A minibinder against Cas5p, mutation by mutation

A tryptophan on a strand of the target was the landmark of this site, with its broad ring set among polar side chains and hydrophobic loop residues. The target was the type I-PGING CRISPR-associated protein Cas5p from Prevotellaceae, and the binder was a helical miniprotein of 73 residues.

Target sequence: MNETKIDLSILRKMPELDKRVVLAVRPLAPLSMVDELPGSFYKTLKHPSKKMICGLFENMLGWHFDKKMRLEIFKDMVKVRKKLNVKLEKEEFVRGSTYLPLLMDYFDISGKISLKEFKSMFNYSDLWNRGYRRSDSNKHLNGCRNIDVSLVAERYNLFSKWNDLPRKESEPKKDEWFKNNIGKIPCFYTSPTPREYIYLDAIMEIPITMDRMLAEQLLPIIKISNNCYLGNSEGWVNVEFKKEEI

Starting binder: GLLRRWWWRFERTLEKSGVTEQQKQLLRRWWWRFYQQLRWILETTGDEELVRQQYRWRWFLFEMILKNLRKEP

Computed backbone of the complex, before any changes:
């Protein structure tokens, strides 16, 4: 029986960034695009980092490598570059995280990210007490939240309006809202690490120049499988490539 | 038990959802990872209320994802 083989031929040559596309991303759920800020809590970016787009592309390609295999692939990339007198350093890709993105050199974000079909955008955080960060190891649920996102959205909209009022007027309204909703807010759970989310009802259009071979592999895949994760496994998105003719 | 009943509810809802078979496979993998996490929490803490809170939130996400998938052509 033939097994489906993962094609790594993209990584066996120097990248040639000669294909221009627009990656259109529509969130299907709140996103948490954390750029690994150890020290306080997981704060989300407003737009994905290059590293997160690497993860999205790897997911589309079916590249689900464990840490050991990922290091072995990276060593092979280093050997290829060395034969071409090009130094490849792991630190430039990792940038202080545990994730080693294999596609960092195979595309660039080539312009300003724009929002289309915009309806709303706001940030919110888990309402958990702060935990200690070291307890968020492999044994804790990533992206787990204790509160209904609809309640968070309601809070955001109301508090935004009330923040335009003097504090003497706004604080009683906020207090009453909490009193009326306390039964929907978990009482006794402490999160090991609080996490920020962004709710975005829009299409993010991300201009990208990418390696031709990478584009040739991604374009057919996205036509038949256009749902993936961004930021974490809760961050479901629908993706599409919009063509830009050169 | 409780977790198995929630799994069957997920599967029934997914089959009635009208999303593509490819989307179903992705959602099943997504739910399986969550199911394993809930088992771990329950086995290590015994805290059923925490497990129910996690389920309610994940179920809300699941319904939101399904709703948004049905809106897309």

Every structure here was predicted, and every binding outcome was inferred from those models rather than measured. At the start, binder helices 2 and 3 met over that tryptophan, target W236. Each step mutated the parent sequence, meaning the best design up to that point, and was judged against it.

Step 1. Q53R and I65Q changed binder helix 3, where Q53 had grazed target N146 and Y189 and I65 had rested on target W236. The pair was predicted to be strongly deleterious, and the binder could not be placed reliably. Putting a polar amide against the tryptophan was a plausible cost, though Q53R may have contributed.

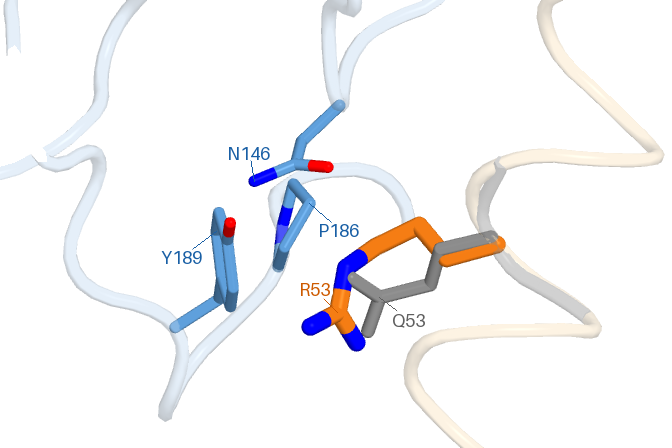
Q53R overlaid on the parent pose near target N146, P186 and Y189, with the old side chain gray, the new one orange and target residues blue. In every panel, a dashed line is a polar contact in that particular model; the text counts only contacts that most of the models share.

Step 2. I65W alone replaced the same isoleucine on target W236. The modelled interaction became much weaker. No dependable pose emerged, which suggested that hydrophobicity was not enough and that a bulky ring did not fit there.

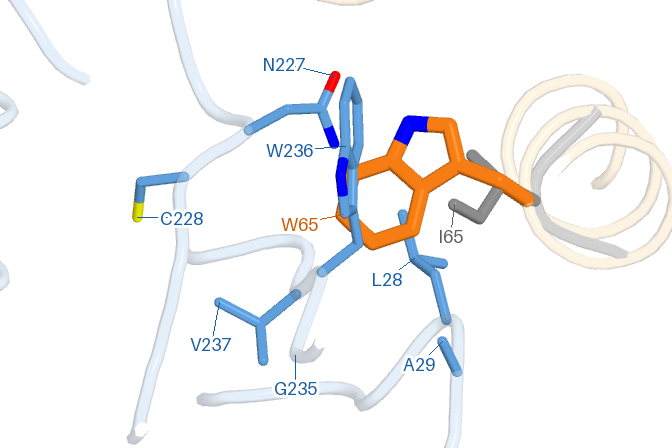
I65W overlaid on the parent pose, with target residues including L28, A29 and W236.

Step 3. Q37M and W40D altered two helix 2 residues that had no consistent contact with the target. They were predicted to destabilize the complex, and its geometry became uncertain. The contacts offered no explanation.

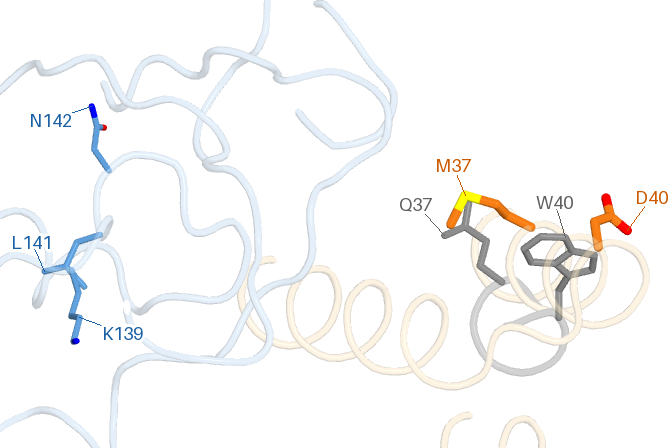
Q37M and W40D with target K139, L141 and N142.

Step 4. Q23P replaced a helix 2 glutamine hydrogen-bonded to target N227, and E72L replaced a glutamate in the binder's tail that formed a salt bridge with target R26. The modelled interaction grew much stronger, and both mutations entered the parent sequence. In a shifted pose, L72 lay against target N238, while P23 only brushed N227 and W236. Binder Q22 gained a hydrogen bond to N227, and binder W57 lost its packing on target R145 and E234. Leucine may have suited the strand surface, and proline is often tolerated near the start of a helix, but their effects were not separated.

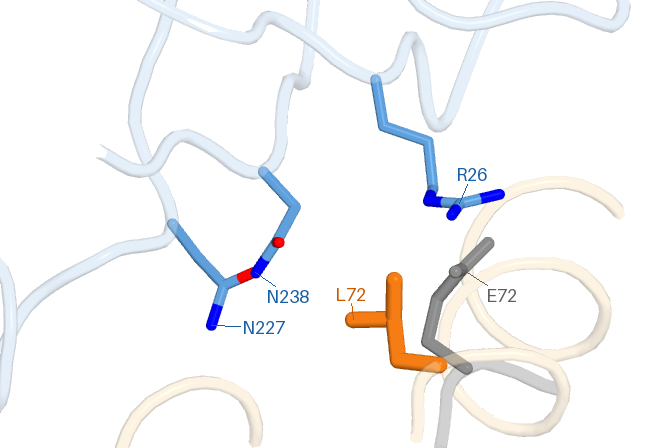
E72L with target R26, N227 and N238.

Step 5. Q22K came with M64W. Binder Q22 had touched target S225 and hydrogen-bonded to N227, while M64, on helix 3, had covered target A29 and P30. A large destabilization was predicted. The binder moved, leaving K22 barely reaching S225 and W64 against target P30 and Y199. The lost hydrogen bond, the added bulk or both could have been responsible.

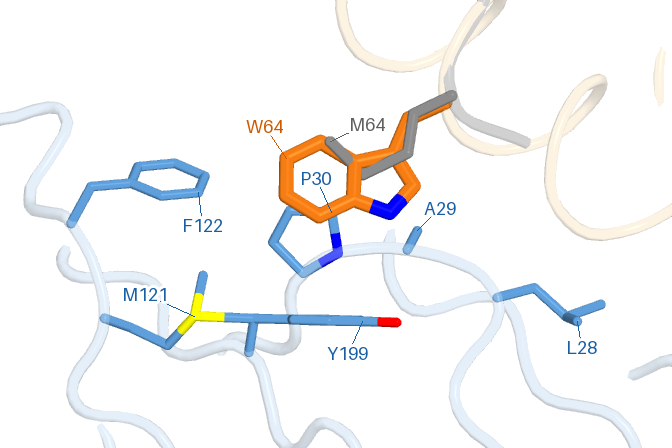
M64W near target A29, P30 and Y199, with the parent binder overlaid on the new pose.

Step 6. Q22K, again replacing the partner of target S225 and N227, was paired with N68E on helix 3. N68 had leaned on target L28 and hydrogen-bonded to its backbone. This combination was predicted to be highly deleterious. In the altered pose, K22 made only glancing contacts, and E68 stayed on L28 without the bond, close to target D201. Charge repulsion probably added to the cost of the missing hydrogen bonds.

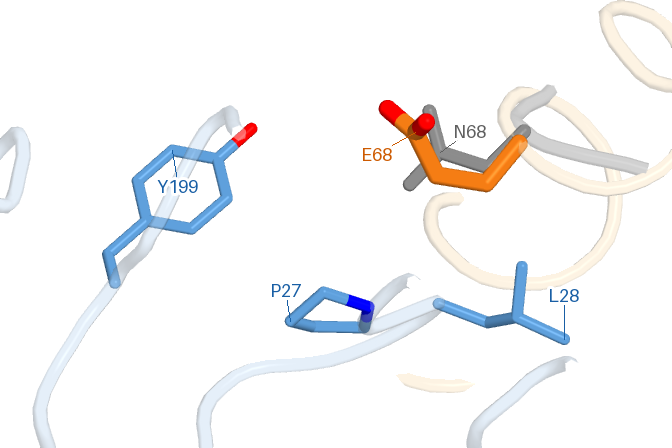
N68E near target P27, L28 and Y199, with the parent binder overlaid on the new pose.

Step 7. W57E and I65P changed a helix 3 tryptophan that skimmed target Y124 and E234, and the isoleucine on target W236. The modelled interaction weakened sharply, with no credible placement of the binder. Proline within helix 3 likely distorted it, and glutamate may have been unwelcome near E234.

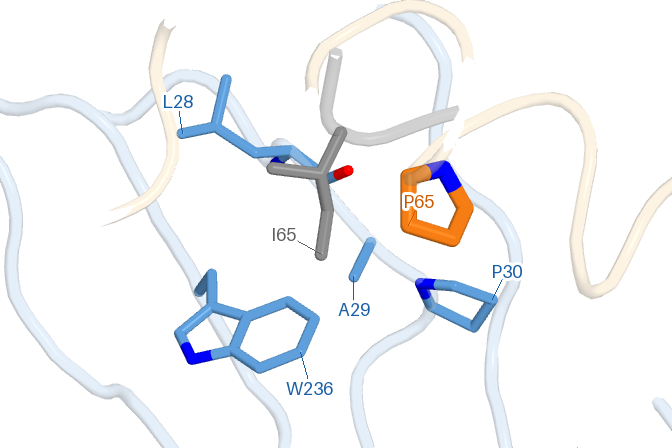
I65P with target L28, A29, P30 and W236.

Step 8. Q37R alone changed a helix 2 residue that lacked a steady partner on the target. It was predicted to be beneficial and was kept in the parent sequence. The pose shifted, but R37 found no lasting contact either, so its own contacts did not explain the gain.

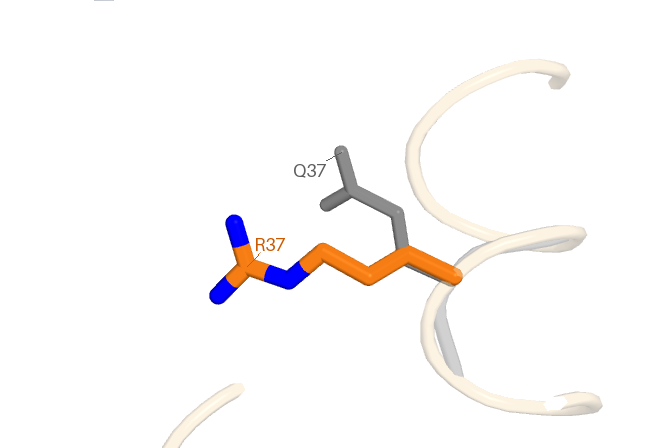
Q37R with the parent binder overlaid on the new pose and no target residue near enough to draw.

Step 9. Q22R was combined with the reversion P23Q. Binder Q22 had touched target S225 and bonded to the backbone and side chain of N227, while P23 had lightly met N227 and W236. The complex was predicted to be far less stable. After the binder shifted, R22 hydrogen-bonded to S225 and Q23 to N227. These bonds apparently did not make up for losing Q22, the proline or both.

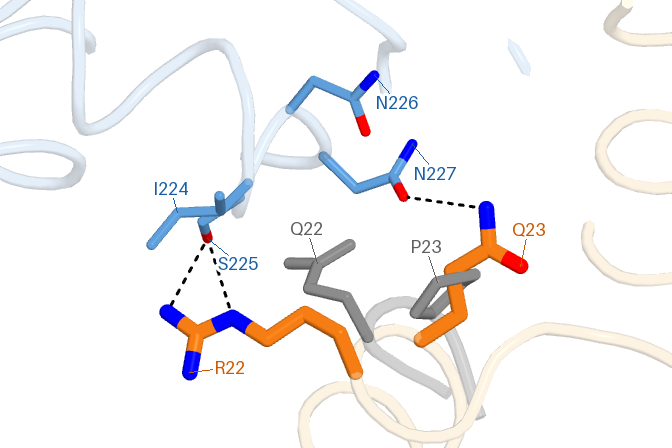
Q22R and P23Q with target I224, S225, N226 and N227.

Step 10. L26F and W30K changed the face of helix 2. Both original residues had packed against target Y229 and W236, with L26 also reaching N227 and W30 hydrogen-bonding to the S233 backbone. The predicted effect was severely deleterious, and no reliable pose remained. Lysine was presumably a poor substitute for a flat ring on this aromatic patch, and phenylalanine may have crowded it.

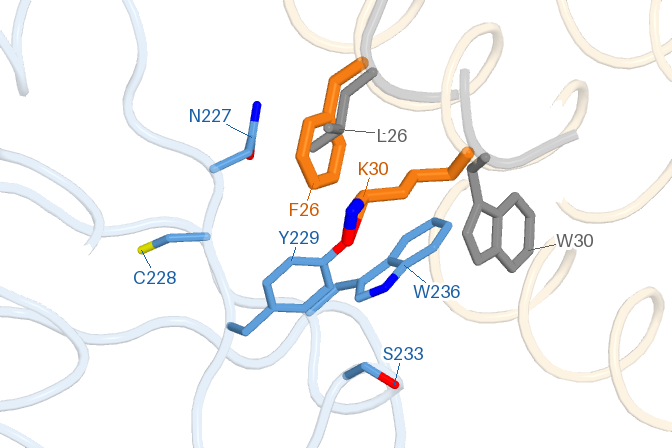
L26F and W30K with target N227, Y229, S233 and W236.

Step 11. L26I exchanged the leucine on target N227, Y229 and W236 for its isomer. The modelled interaction got much weaker, and the binder's position could not be resolved. Since size and hydrophobicity hardly changed, the likely cause was branching next to the backbone, which alters packing and suits a helix less well.

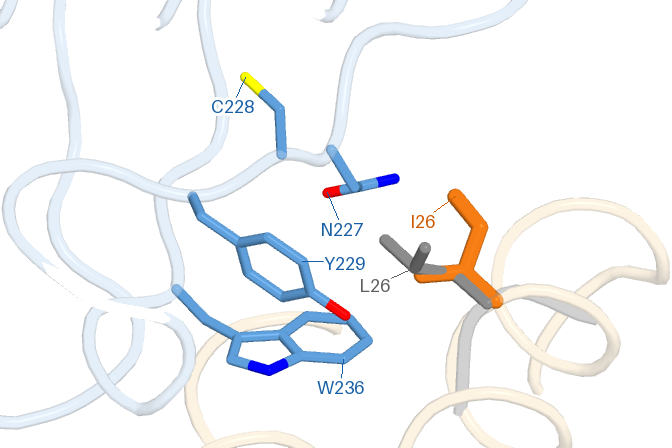
L26I overlaid on the parent pose with target N227, C228, Y229 and W236.

Step 12. M64Y and L69K replaced helix 3 residues that had lain on target A29, P30 and Y199, and on target L28, respectively. They were predicted to destabilize the complex greatly. No trustworthy pose was obtained, but a rigid ring and a new charge may each have been hard to fit against this hydrophobic loop.

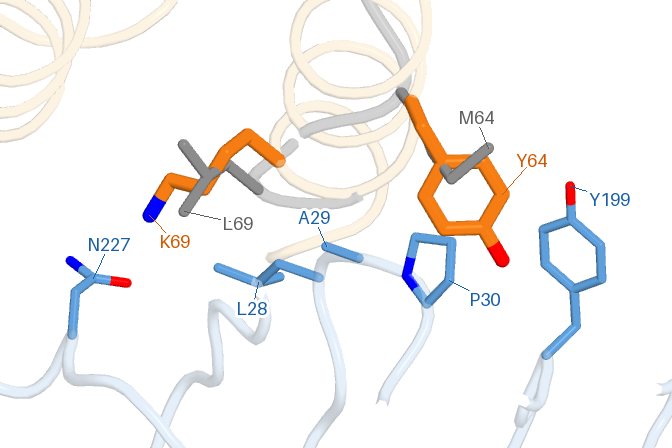
M64Y and L69K with target L28, A29, P30, Y199 and N227.

Step 13. Q22T and W30H shortened two binder side chains, the first engaged with target S225 and N227, the second with Y229, W236 and the S233 backbone. A much weaker modelled interaction followed. In the shifted pose, T22 had no steady partner and H30 retained only W236. Both probably lacked the reach of the residues they replaced.

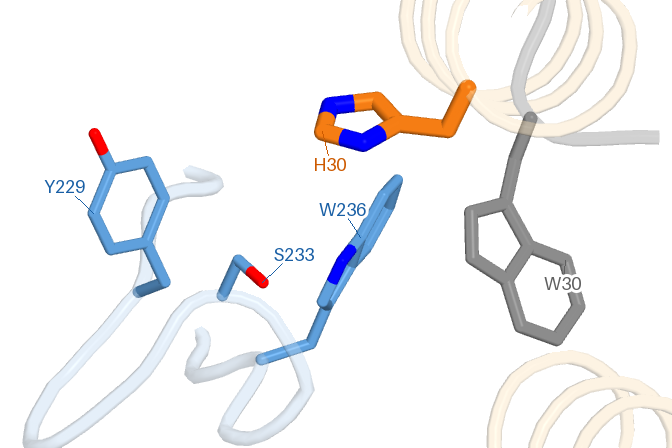
W30H with target Y229, S233 and W236.

Step 14. P23Y accompanied W57M. Binder P23 had grazed target N227 and W236, while W57 by then sat against target Y124, W128 and Y197 and hydrogen-bonded to E234. The pair was predicted to be strongly deleterious. Y23 touched target L28 and bonded to N227, but M57 kept only Y124. As the pose moved, binder W30, I41 and F60 gained contacts, while Q22 and L26 lost some around target S225 and N227. The additions seemingly could not offset those losses and the reduced aromatic packing.

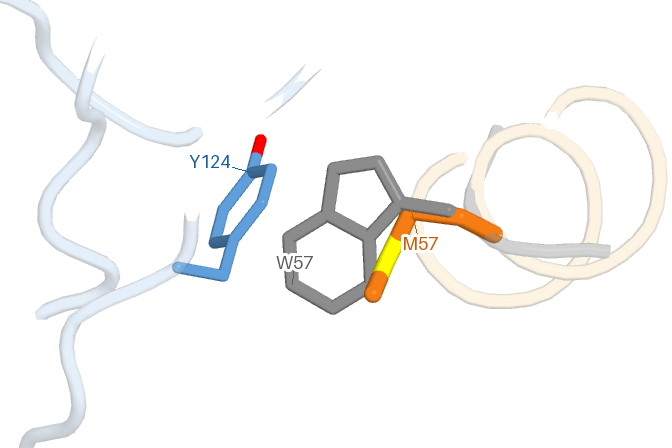
W57M near target Y124, with the parent binder overlaid on the new pose.

Step 15. L26Q and L50N replaced two leucines, one on target N227, Y229 and W236, the other reaching from helix 3 to target Y189. They were predicted to stabilize the complex and joined the parent sequence. With a shift in pose, Q26 still packed against N227 and W236 and also bonded to the N227 backbone, while binder Q22 moved its hydrogen bonding from N227 to S225. N50 met target L127. Glutamine may have suited this partly polar spot by supplying both packing and an amide, although L50N could have shared the credit.

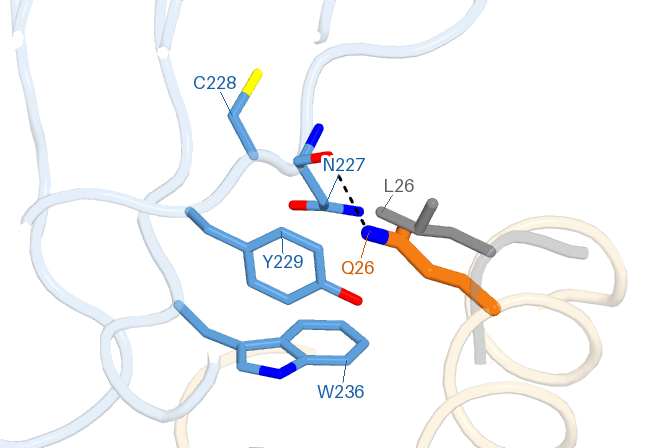
L26Q with target N227, C228, Y229 and W236.

Step 16. D47Q changed a binder loop residue with no regular target contact, and I65M changed the isoleucine on target A29 and W236. The modelled interaction was far weaker. Q47 brushed target P186, C187 and F188, and M65 kept the same partners, but the binder shifted. Despite new contacts from binder Q26, I41 and R58, W30 lost target W236 and its bond to S233, and W57 lost its bond to E234. Displacing these binder tryptophans was the likely cost.

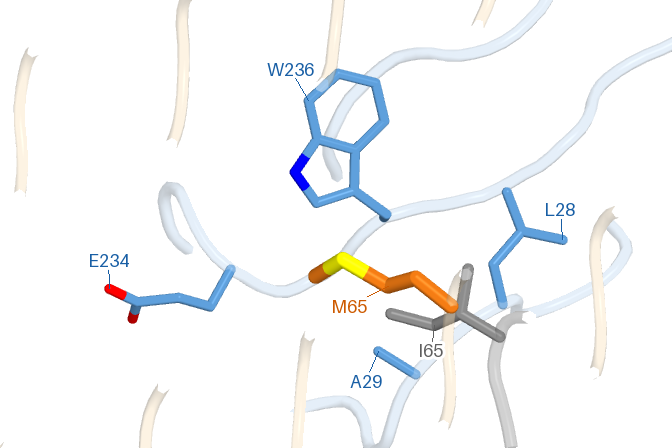
I65M with target L28, A29, E234 and W236.

The best design came from step 15 and carried Q23P, L26Q, Q37R, L50N and E72L. Its interface was modelled with confidence, and its predicted interaction was much stronger than that of the start.

Final binder: GLLRRWWWRFERTLEKSGVTEQPKQQLRRWWWRFYQRLRWILETTGDEENVRQQYRWRWFLFEMILKNLRKLP

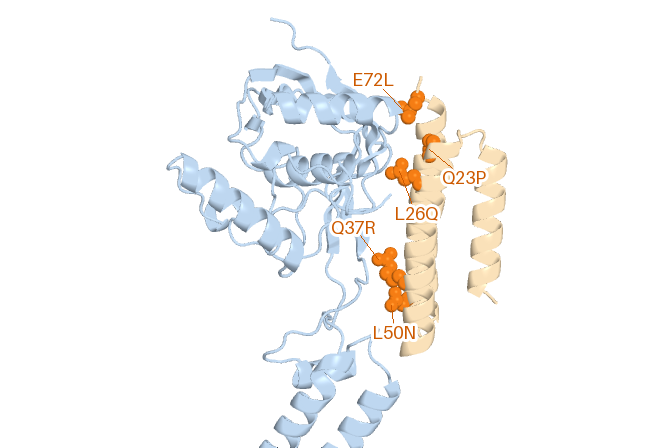
The whole final complex, with the target pale blue, the binder pale orange and side chains that differ from the start as orange spheres.

Overall, the predictions favored enclosing target W236 with binder Q26, L27, W30 and I65. Shape appeared to matter: position 26 took leucine or glutamine but not isoleucine, and every variant lacking I65 fared much worse, though only I65W was tested alone. Beside this core, the favored design used neutral amides at binder 22, 26 and 68 to hydrogen-bond to target S225 and the backbones of N227 and L28.

The predictions also favored binder tryptophans at 30 and 57, against the aromatic patches around target Y229 and Y124, and nonaromatic hydrophobic residues at 61, 64 and 69, along the target loop from L28 to P30. Binder P23 with L72 was beneficial in the models, as was R37. With the caution that most mutations came in pairs, the models argued against rings at binder 64 or 65, proline within helix 3, positive charge at 22, 30 or 69, and an acid at 68 near target D201.